Designing a minibinder for the bacterial ATP synthase epsilon chain

The target is the epsilon chain of bacterial ATP synthase, part of the enzyme's central stalk. Its sequence is: MDKLQLEVLTPGRILLETEADHVVLPGSMGEMGILPQHIPVVTMLNGGVLSYFVGQKQSYLAVQGGYAQVDNNHVTVLVERAAFAEEIDVVVAEQDEKEAAEHLKQLLSKSSSRATEEEYEVERKRAAAYEAQLLWAIARQAASQHK

The site lies mostly on the target's strands, where hydrophobic side chains are bordered by acidic ones. A 94-residue binder meets it mainly through its first and third helices and a short N-terminal strand. The starting design is: PKRVDDDSAEDRRRVIRKFIKAARRILRAFPPNPEVRKAIAEFISELQDVLGAEEDSGGPPEFKDLLKEEVKTLARRFYKMFEALVEEEKKKSQ

Predicted starting complex, target first:
């Protein structure tokens, strides 16, 4: 029986290597189910829940900030952050969400119509960083619901 | 399922090789404009340099930490290059 080879990487680390019967990716165009013999694909991933099956057991990860490649039964997930659902502290994730949302709210309320192009780009990058933190917190909460 | 959270030199080299493989696949599957192509080629070259430096290194533990941070920096640059590619593909579909 064909199996997928699932690899989940963060910068400088291999978080997970496993055989899987199928993988569900939080693709940018929608949830994607990957079975053996899937055609090659490259997709950006939304922050959210990645899951995979080994036999009848489904396991879940939170992921944020990256993409996936599928080729020759290899599913390679390259993300900035990932965490196993069972290791997530949901109380910390909820607090992180509140903090990121407050920082983003404060940044947007300080936005100036007289900002230079350089100042605008700095604010945009900072807002993107807070948005990534917000999405990561939400991803962790979503994954923890499967504990 | 095998979980890999050991910080071994072999695991870091495997991560670097996987990033190189991913970057080469992007160049083949989604040929970007010349500027992005050059940036990806430079990224691959920088990763190959890090891989060579790690193989030559028998230095103190602090050197391992410096290489680890360098890999993180390069990985973040790779994600930015991939985002640029996706934006370029969206413009083509308009």
């Amino acid at each position: 029986m064909d199996k997928l080879q699932l690899e989940v990487l963060t910068p400088g680390r291999i978080l997970l290597e496993t055989e899987a019967d199928h993988v569900v990716l939080p693709g940018s165009m929608g949830e994607m189910g990957i079975l053996p013999q899937h055609i090659p694909v490259v997709t950006m991933l939304n922050g959210g829940v990645l899951s995979y099956f080994v036999g009848q057991k489904q396991s879940y990860l939170a992921v944020q900030g990256g993409y996936a490649q599928v080729d020759n039964n290899h599913v390679t997930v390259l993300v900035e952050r990932a965490a196993f659902a069972e290791e997530i502290d949901v109380v910390v994730a909820e607090q992180d969400e509140k903090e990121a949302a407050e920082h983003l709210k404060q940044l947007l309320s300080k936005s100036s119509s007289r900002a230079t192009e350089e100042e605008y780009e700095v604010e945009r990058k900072r807002a993107a960083a807070y948005e990534a933190q917000l999405l990561w917190a939400i991803a962790r909460q979503a994954a923890s619901q499967h504990k | 399922p095998k979980r890999v959270d050991d910080d071994s030199a072999e695991d870091r080299r495997r991560v670097i090789r996987k990033f190189i493989k991913a970057a080469r696949r992007i160049l083949r599957a989604f040929p970007p404009n010349p500027e992005v192509r050059k940036a990806i080629a430079e990224f691959i070259s920088e990763l190959q340099d890090v891989l060579g430096a790690e193989e030559d290194s028998g230095g103190p533990p602090e050197f391992k930490d410096l290489l680890k941070e360098e890999v993180k920096t390069l990985a973040r640059r790779f994600y930015k290059m991939f985002e640029a590619l996706v934006e370029e593909e969206k413009k083509k579909s308009q």

Every structure here is a computed model, and every gain, loss or tie is an estimate rather than a measurement. Each variant is compared with the working design, the best one so far. Mutations are always in the binder, and target residues are identified as such.

1. Is the F30L variant predicted to be the better binder? Result: No, it is predicted to be comparable. The loop residue F30 rests against target V42, while the smaller leucine finds no steady partner. This contact appears dispensable, and the starting design remains the working design.

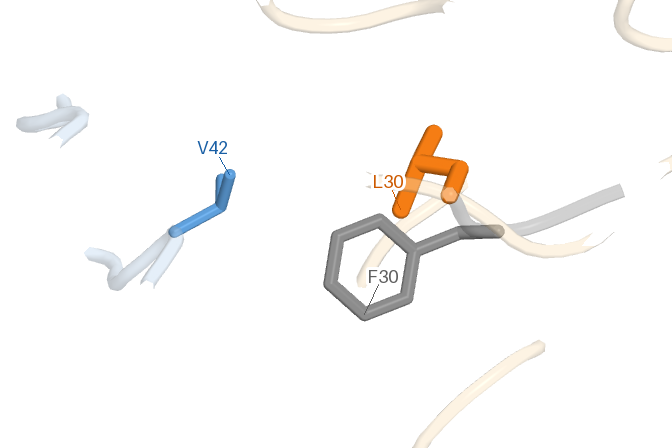
F30L beside target V42, with the old side chain in gray, the new one in orange and target residues in blue. In every panel, a dashed line is a polar contact in that particular model; a bond that most other predictions lack is treated as absent in the text.

2. Does K18R/K91R improve the fit to the target? Result: Yes, predicted binding improves. In helix 1, R18 keeps the lysine's packing against target E7 and L9 and its salt bridge to that glutamate. Position 91, in helix 3, stays out of contact. Elsewhere, V15, Y79 and F82 gain contacts with target L9, G66 and T43, respectively. Arginine's broad charged group may suit the acidic edge, but neither mutation is tested alone. Both enter the working design.

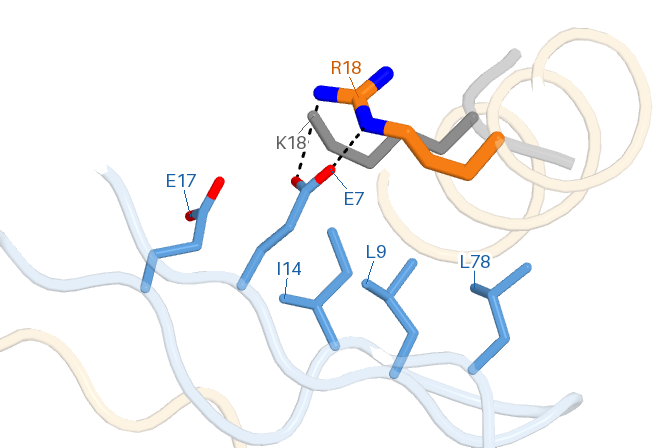
K18R among target E7, L9, I14, E17 and L78.

3. Would K72L bind the target more weakly or more strongly? Result: More weakly, the model predicts. Lysine and leucine at this helix 3 position both lie against target P11, while R25 loses touch with target V42. The extra hydrophobicity brings no new partner, and the mutation is dropped.

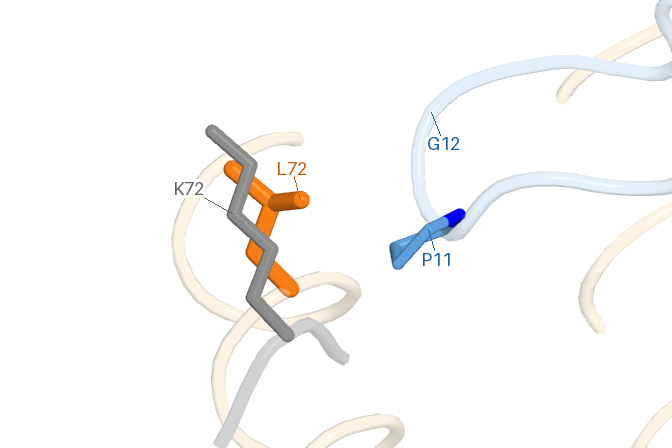
K72L next to target P11 and G12.

4. Would R12K/Y79F tighten or loosen the grip? Result: Loosen it greatly, by prediction. R12, in helix 1, only grazes target G12. Y79, in helix 3, lies on target G66, L78, V79 and E80 and hydrogen-bonds to the valine's backbone. Phenylalanine cannot make that bond, but the variant has no reliable modelled placement, so the cause stays open. It is discarded.

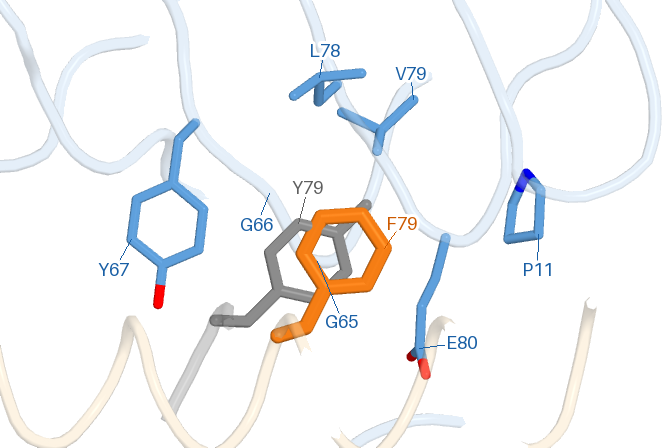
Y79F with target G66, Y67, L78, V79 and E80.

5. What is the predicted effect of R13I/K72A on binding? Result: Negative. Position 13, in helix 1, has no lasting contact before or after, and A72 still touches target P11. The contacts do not explain the decline, though both replacements of K72 remove a positive charge facing an acidic target. Neither mutation is kept.

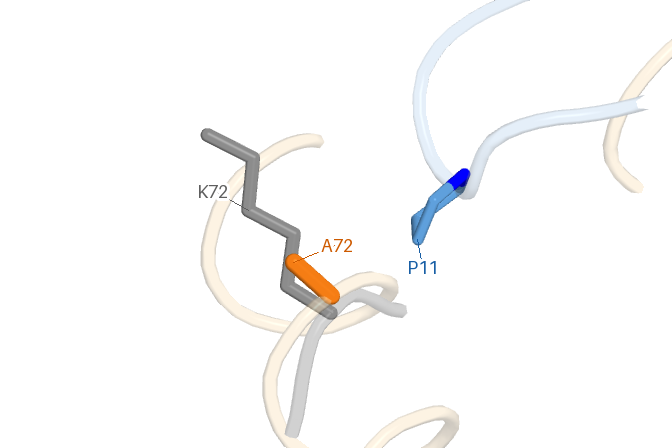
K72A against target P11.

6. Would V15H/F82T make the binder worse or better? Result: Much worse in the prediction. V15, in helix 1, sits against target L9, P11 and R13, and F82, in helix 3, covers target V42, T43, M44 and Y67. The variant cannot be placed with confidence and is set aside. Putting polar side chains into two largely nonpolar contacts is a plausible cause.

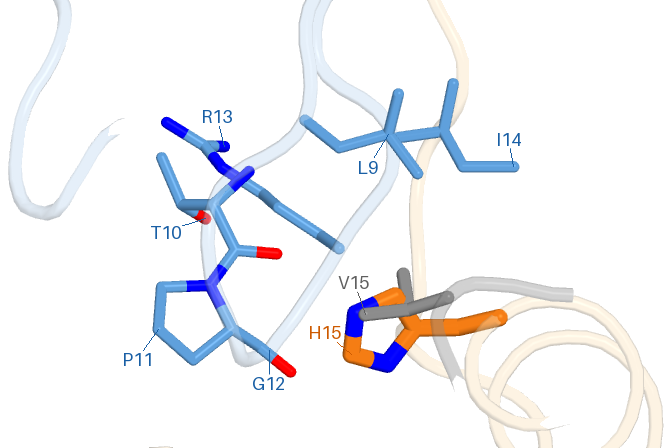
V15H near target L9, P11 and R13, with the variant laid onto the earlier design's pose.

7. Is P1L/R3A predicted to be the better binder? Result: No, it is predicted to be worse. The terminal P1 only brushes the target, but R3, on the short strand, packs against target F84 and forms salt bridges with target E86 and E87. Neither replacement holds a contact. K2 also loses its backbone hydrogen bond to target E17, V4 leaves target I14, and R25 leaves target V42. The N-terminus seems to lose its anchor, and the variant is dropped.

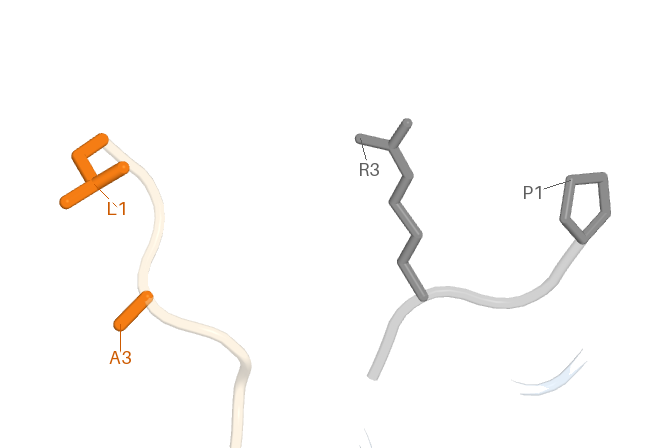
R3A and P1L, with the old binder laid onto the new pose and no target residue close enough to draw.

8. Does K2E/F19I improve the fit? Result: No, predicted binding worsens sharply. K2 pairs backbone to backbone with target E17, and F19, in helix 1, packs against target L78. A glutamate at position 2 might repel the target's glutamate, but with no dependable model of the complex, the two effects cannot be separated. The working design stands.

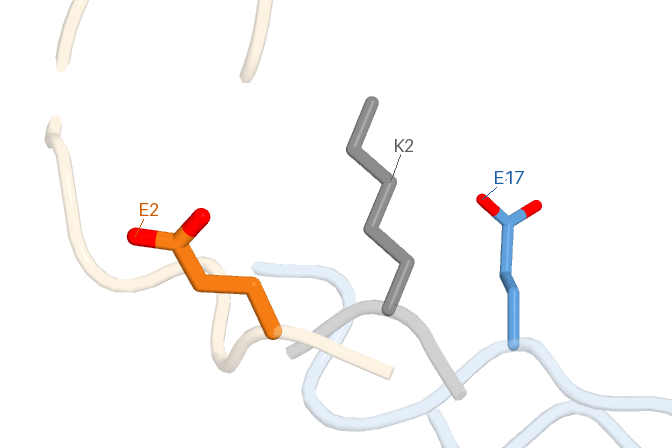
K2E beside target E17.

9. Would R14S/F78Y bind more weakly or more strongly? Result: Far more weakly, according to the model, which finds no convincing placement. R14, in helix 1, lies on target I14 and forms a salt bridge with target E17, and serine lacks the reach and charge for this role. F78, in helix 3, meets target Y67, where an added hydroxyl could also be awkward. Both mutations are left behind.

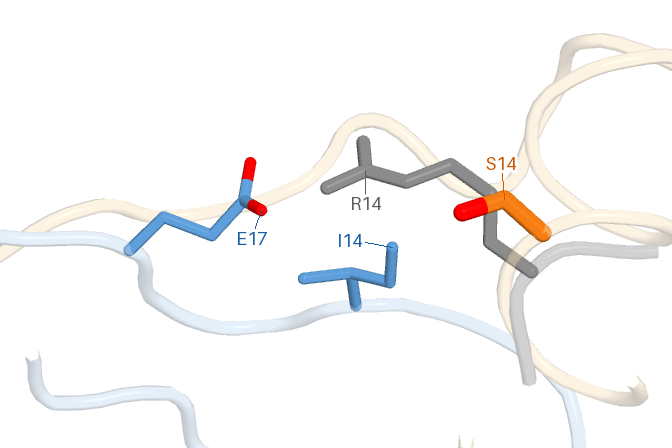
R14S near target I14 and E17, with the variant laid onto the earlier design's pose.

10. Would D7E/Y79F tighten or loosen the grip? Result: It is expected to loosen it. Loop position 7 makes no steady contact with either side chain. F79 keeps the tyrosine's packing but gives up the hydrogen bond to the backbone of target V79. That loss may matter in this setting, although D7E could contribute. The pair is not kept.

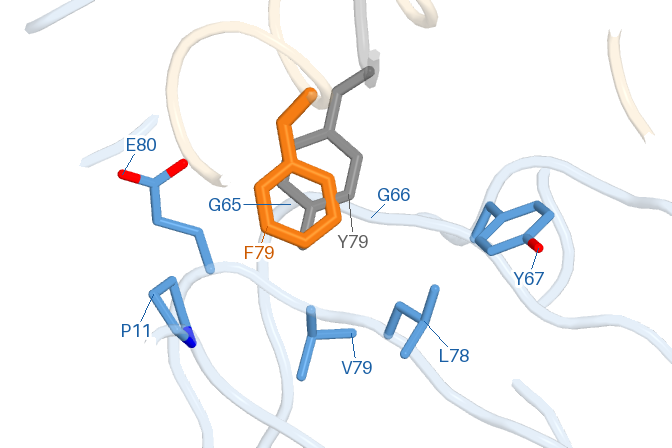
Y79F against target G66, L78, V79 and E80.

11. What is the predicted effect of D6W/V15Y? Result: Negative. W6, in a loop position that had no contact, packs against target G12 and bonds to its backbone. Y15 trades target P11 for target G12 and I14 and bonds to the backbone of target T10 and G12. Other contacts shift too: R18 gains a salt bridge to target E17 but leaves target L9, and K2 loses its backbone pairing. The bulky rings may unseat the binder despite their new bonds. The variant is discarded.

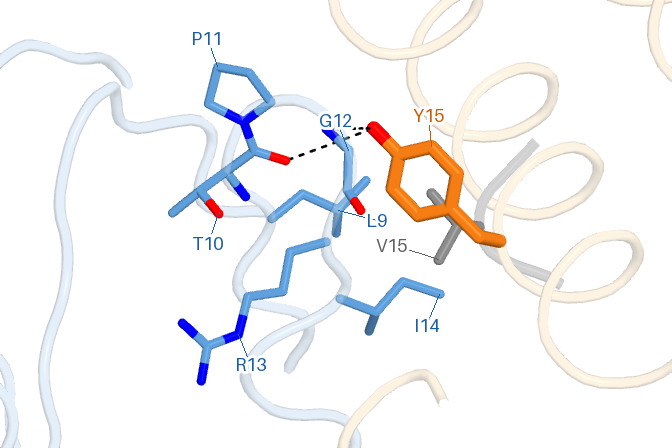
V15Y along target L9 to I14, with the old binder laid onto the new pose.

12. Would R12E/R76I make the binder worse or better? Result: Predicted to be much worse, with no trustworthy bound structure. Isoleucine cannot replace the salt bridge from R76, in helix 3, to target E80, and R12E reverses a charge near target G12. Both make the binder less positive, which probably suits this site poorly. Neither is adopted.

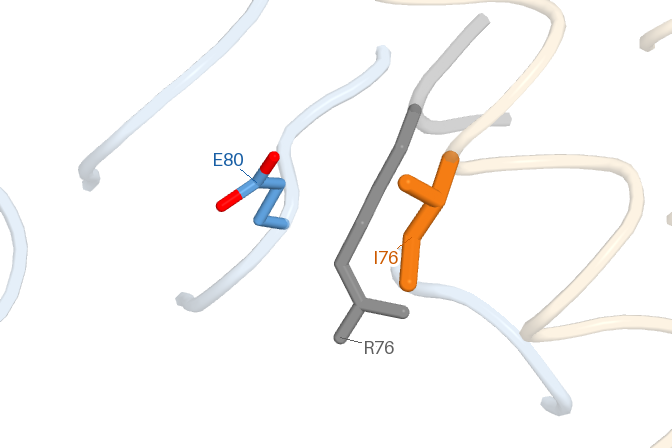
R76I beside target E80.

13. Is R14N/F30V predicted to be the better binder? Result: No, it is predicted to be far worse and has no confident placement. F30 has no steady contact in the working design, whereas R14 engages target I14 and E17. Both variants that remove R14 fare very badly, pointing to this arginine, although each carries a second mutation. The working design is unchanged.

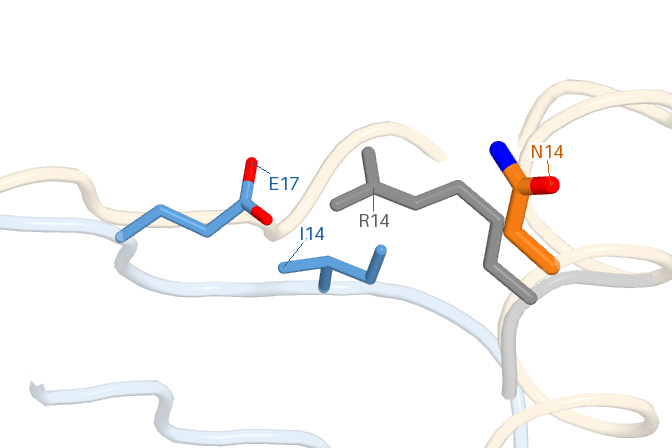
R14N near target I14 and E17, with the variant laid onto the earlier design's pose.

14. Does R3N/R25P improve the fit? Result: No, predicted binding worsens greatly, and the binder's position becomes uncertain. The mutations remove the salt bridges from R3 to target E86 and E87 and from R25 to target D71. Proline may also distort helix 1 by interrupting its backbone hydrogen bonds. The variant is set aside.

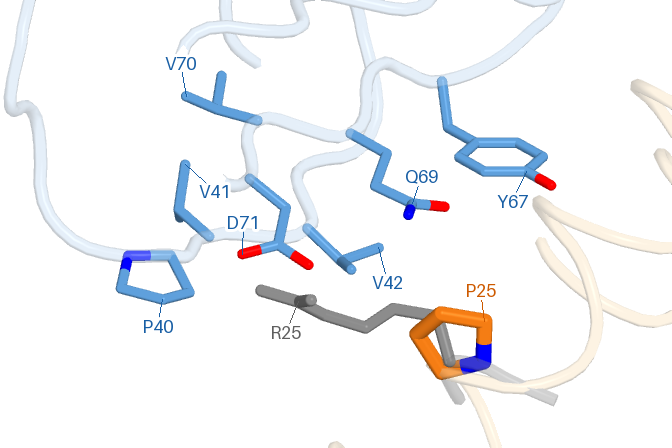
R25P near target V42, Y67, Q69 and D71.

15. Would I26L/Y79F bind more weakly or more strongly? Result: More strongly, the model predicts. In helix 1, L26 keeps the isoleucine's contact with target Y67, adds target V42 and makes a backbone hydrogen bond to target Q69. F79 again lacks the tyrosine's hydrogen bond but now also reaches target Y67. R18 gains target I14 and E17, while K2 loses its backbone pairing. Since Y79F appears in two weaker variants, leucine's different branching may be what helps, though I26L is never tested alone. Both enter the working design.

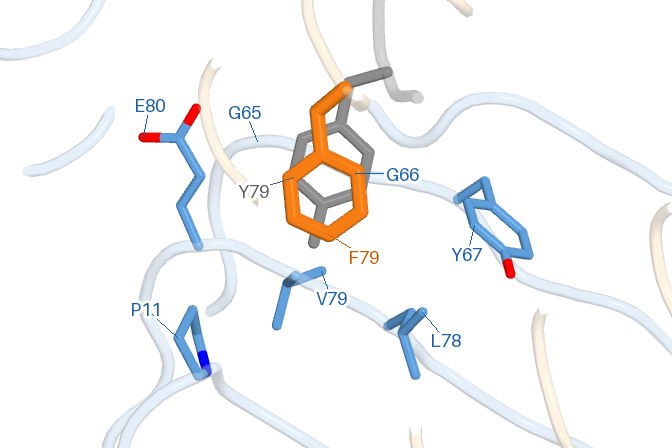
Y79F with target G66, Y67, L78, V79 and E80.

16. Would F19I tighten or loosen the grip? Result: Tighten it, by prediction. F19 now touches target L9, T10, P11 and L78. Isoleucine keeps only target P11 and L78, and A22 also leaves that leucine. The contacts alone do not explain the gain, though a compact side chain may sit more comfortably here. The result casts suspicion on K2E in variant 8, although the background has since changed. F19I joins the working design.

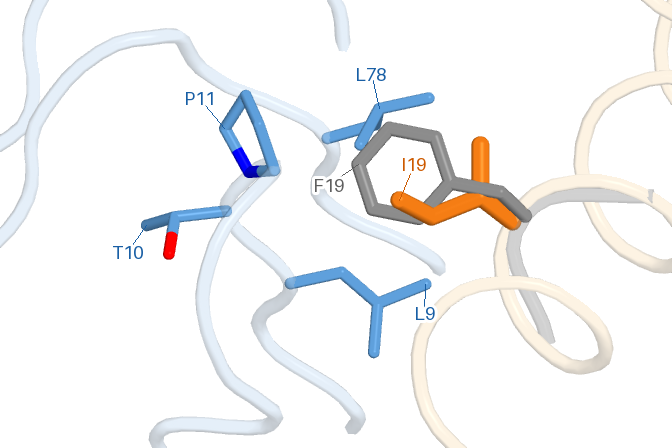
F19I among target L9, T10, P11 and L78.

17. What is the predicted effect of E46Q? Result: Neutral. Position 46, in helix 2, has no steady contact as either residue, so its charge seems to matter little. The mutation is not kept.

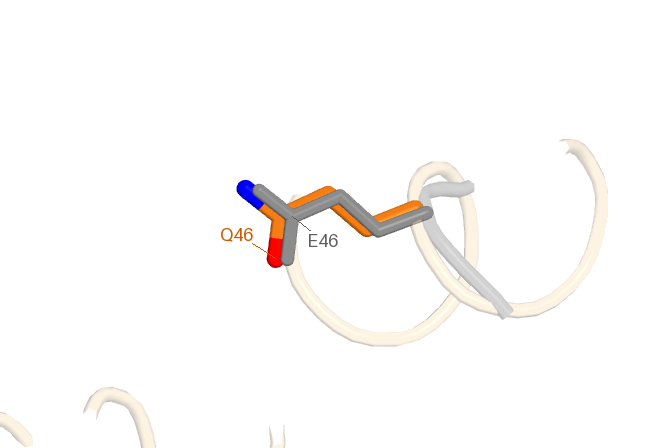
E46Q, with no target residue close enough to draw.

The best design carries K18R/F19I/I26L/Y79F/K91R and is predicted to bind far better than the start, with a confidently modelled interface. Its sequence is: PKRVDDDSAEDRRRVIRRIIKAARRLLRAFPPNPEVRKAIAEFISELQDVLGAEEDSGGPPEFKDLLKEEVKTLARRFFKMFEALVEEEKRKSQ

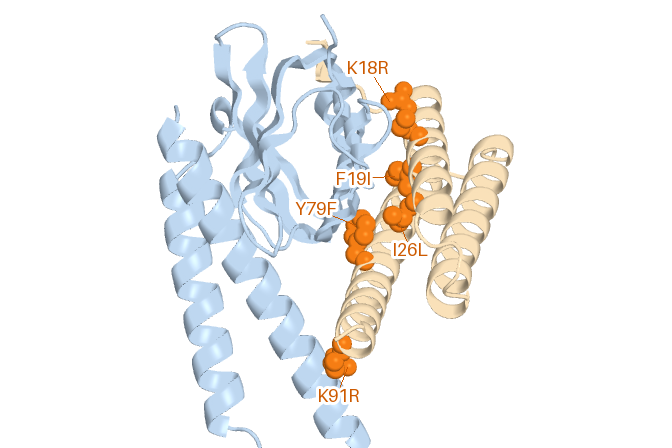
The final complex, with the target in pale blue, the binder in pale orange and side chains that differ from the start as orange spheres.

For this target, the predictions favor a hydrophobic center with positive charges around it. In helix 1, that means a small V15 by target I14, a compact I19 on target P11 and L78, and L26 on target V42 and Y67. In helix 3, it means aromatic rings at 79, over target G66, Y67 and L78, and at 82, over target M44 and Y67, with lysine retained at 72 by target P11.

At the rim, the models favor arginines: R3 for target E86 and E87, R18 for target E7 and E17, R76 for target E80, R14 on target I14, and R25 hydrogen-bonding near target Q69, D71 and T76. Much of this evidence comes from paired mutations, so individual roles remain inferences. The predictions argue against removing these charges, adding acids near the target's glutamates, placing large polar rings at 15, shrinking F82 or putting proline in helix 1.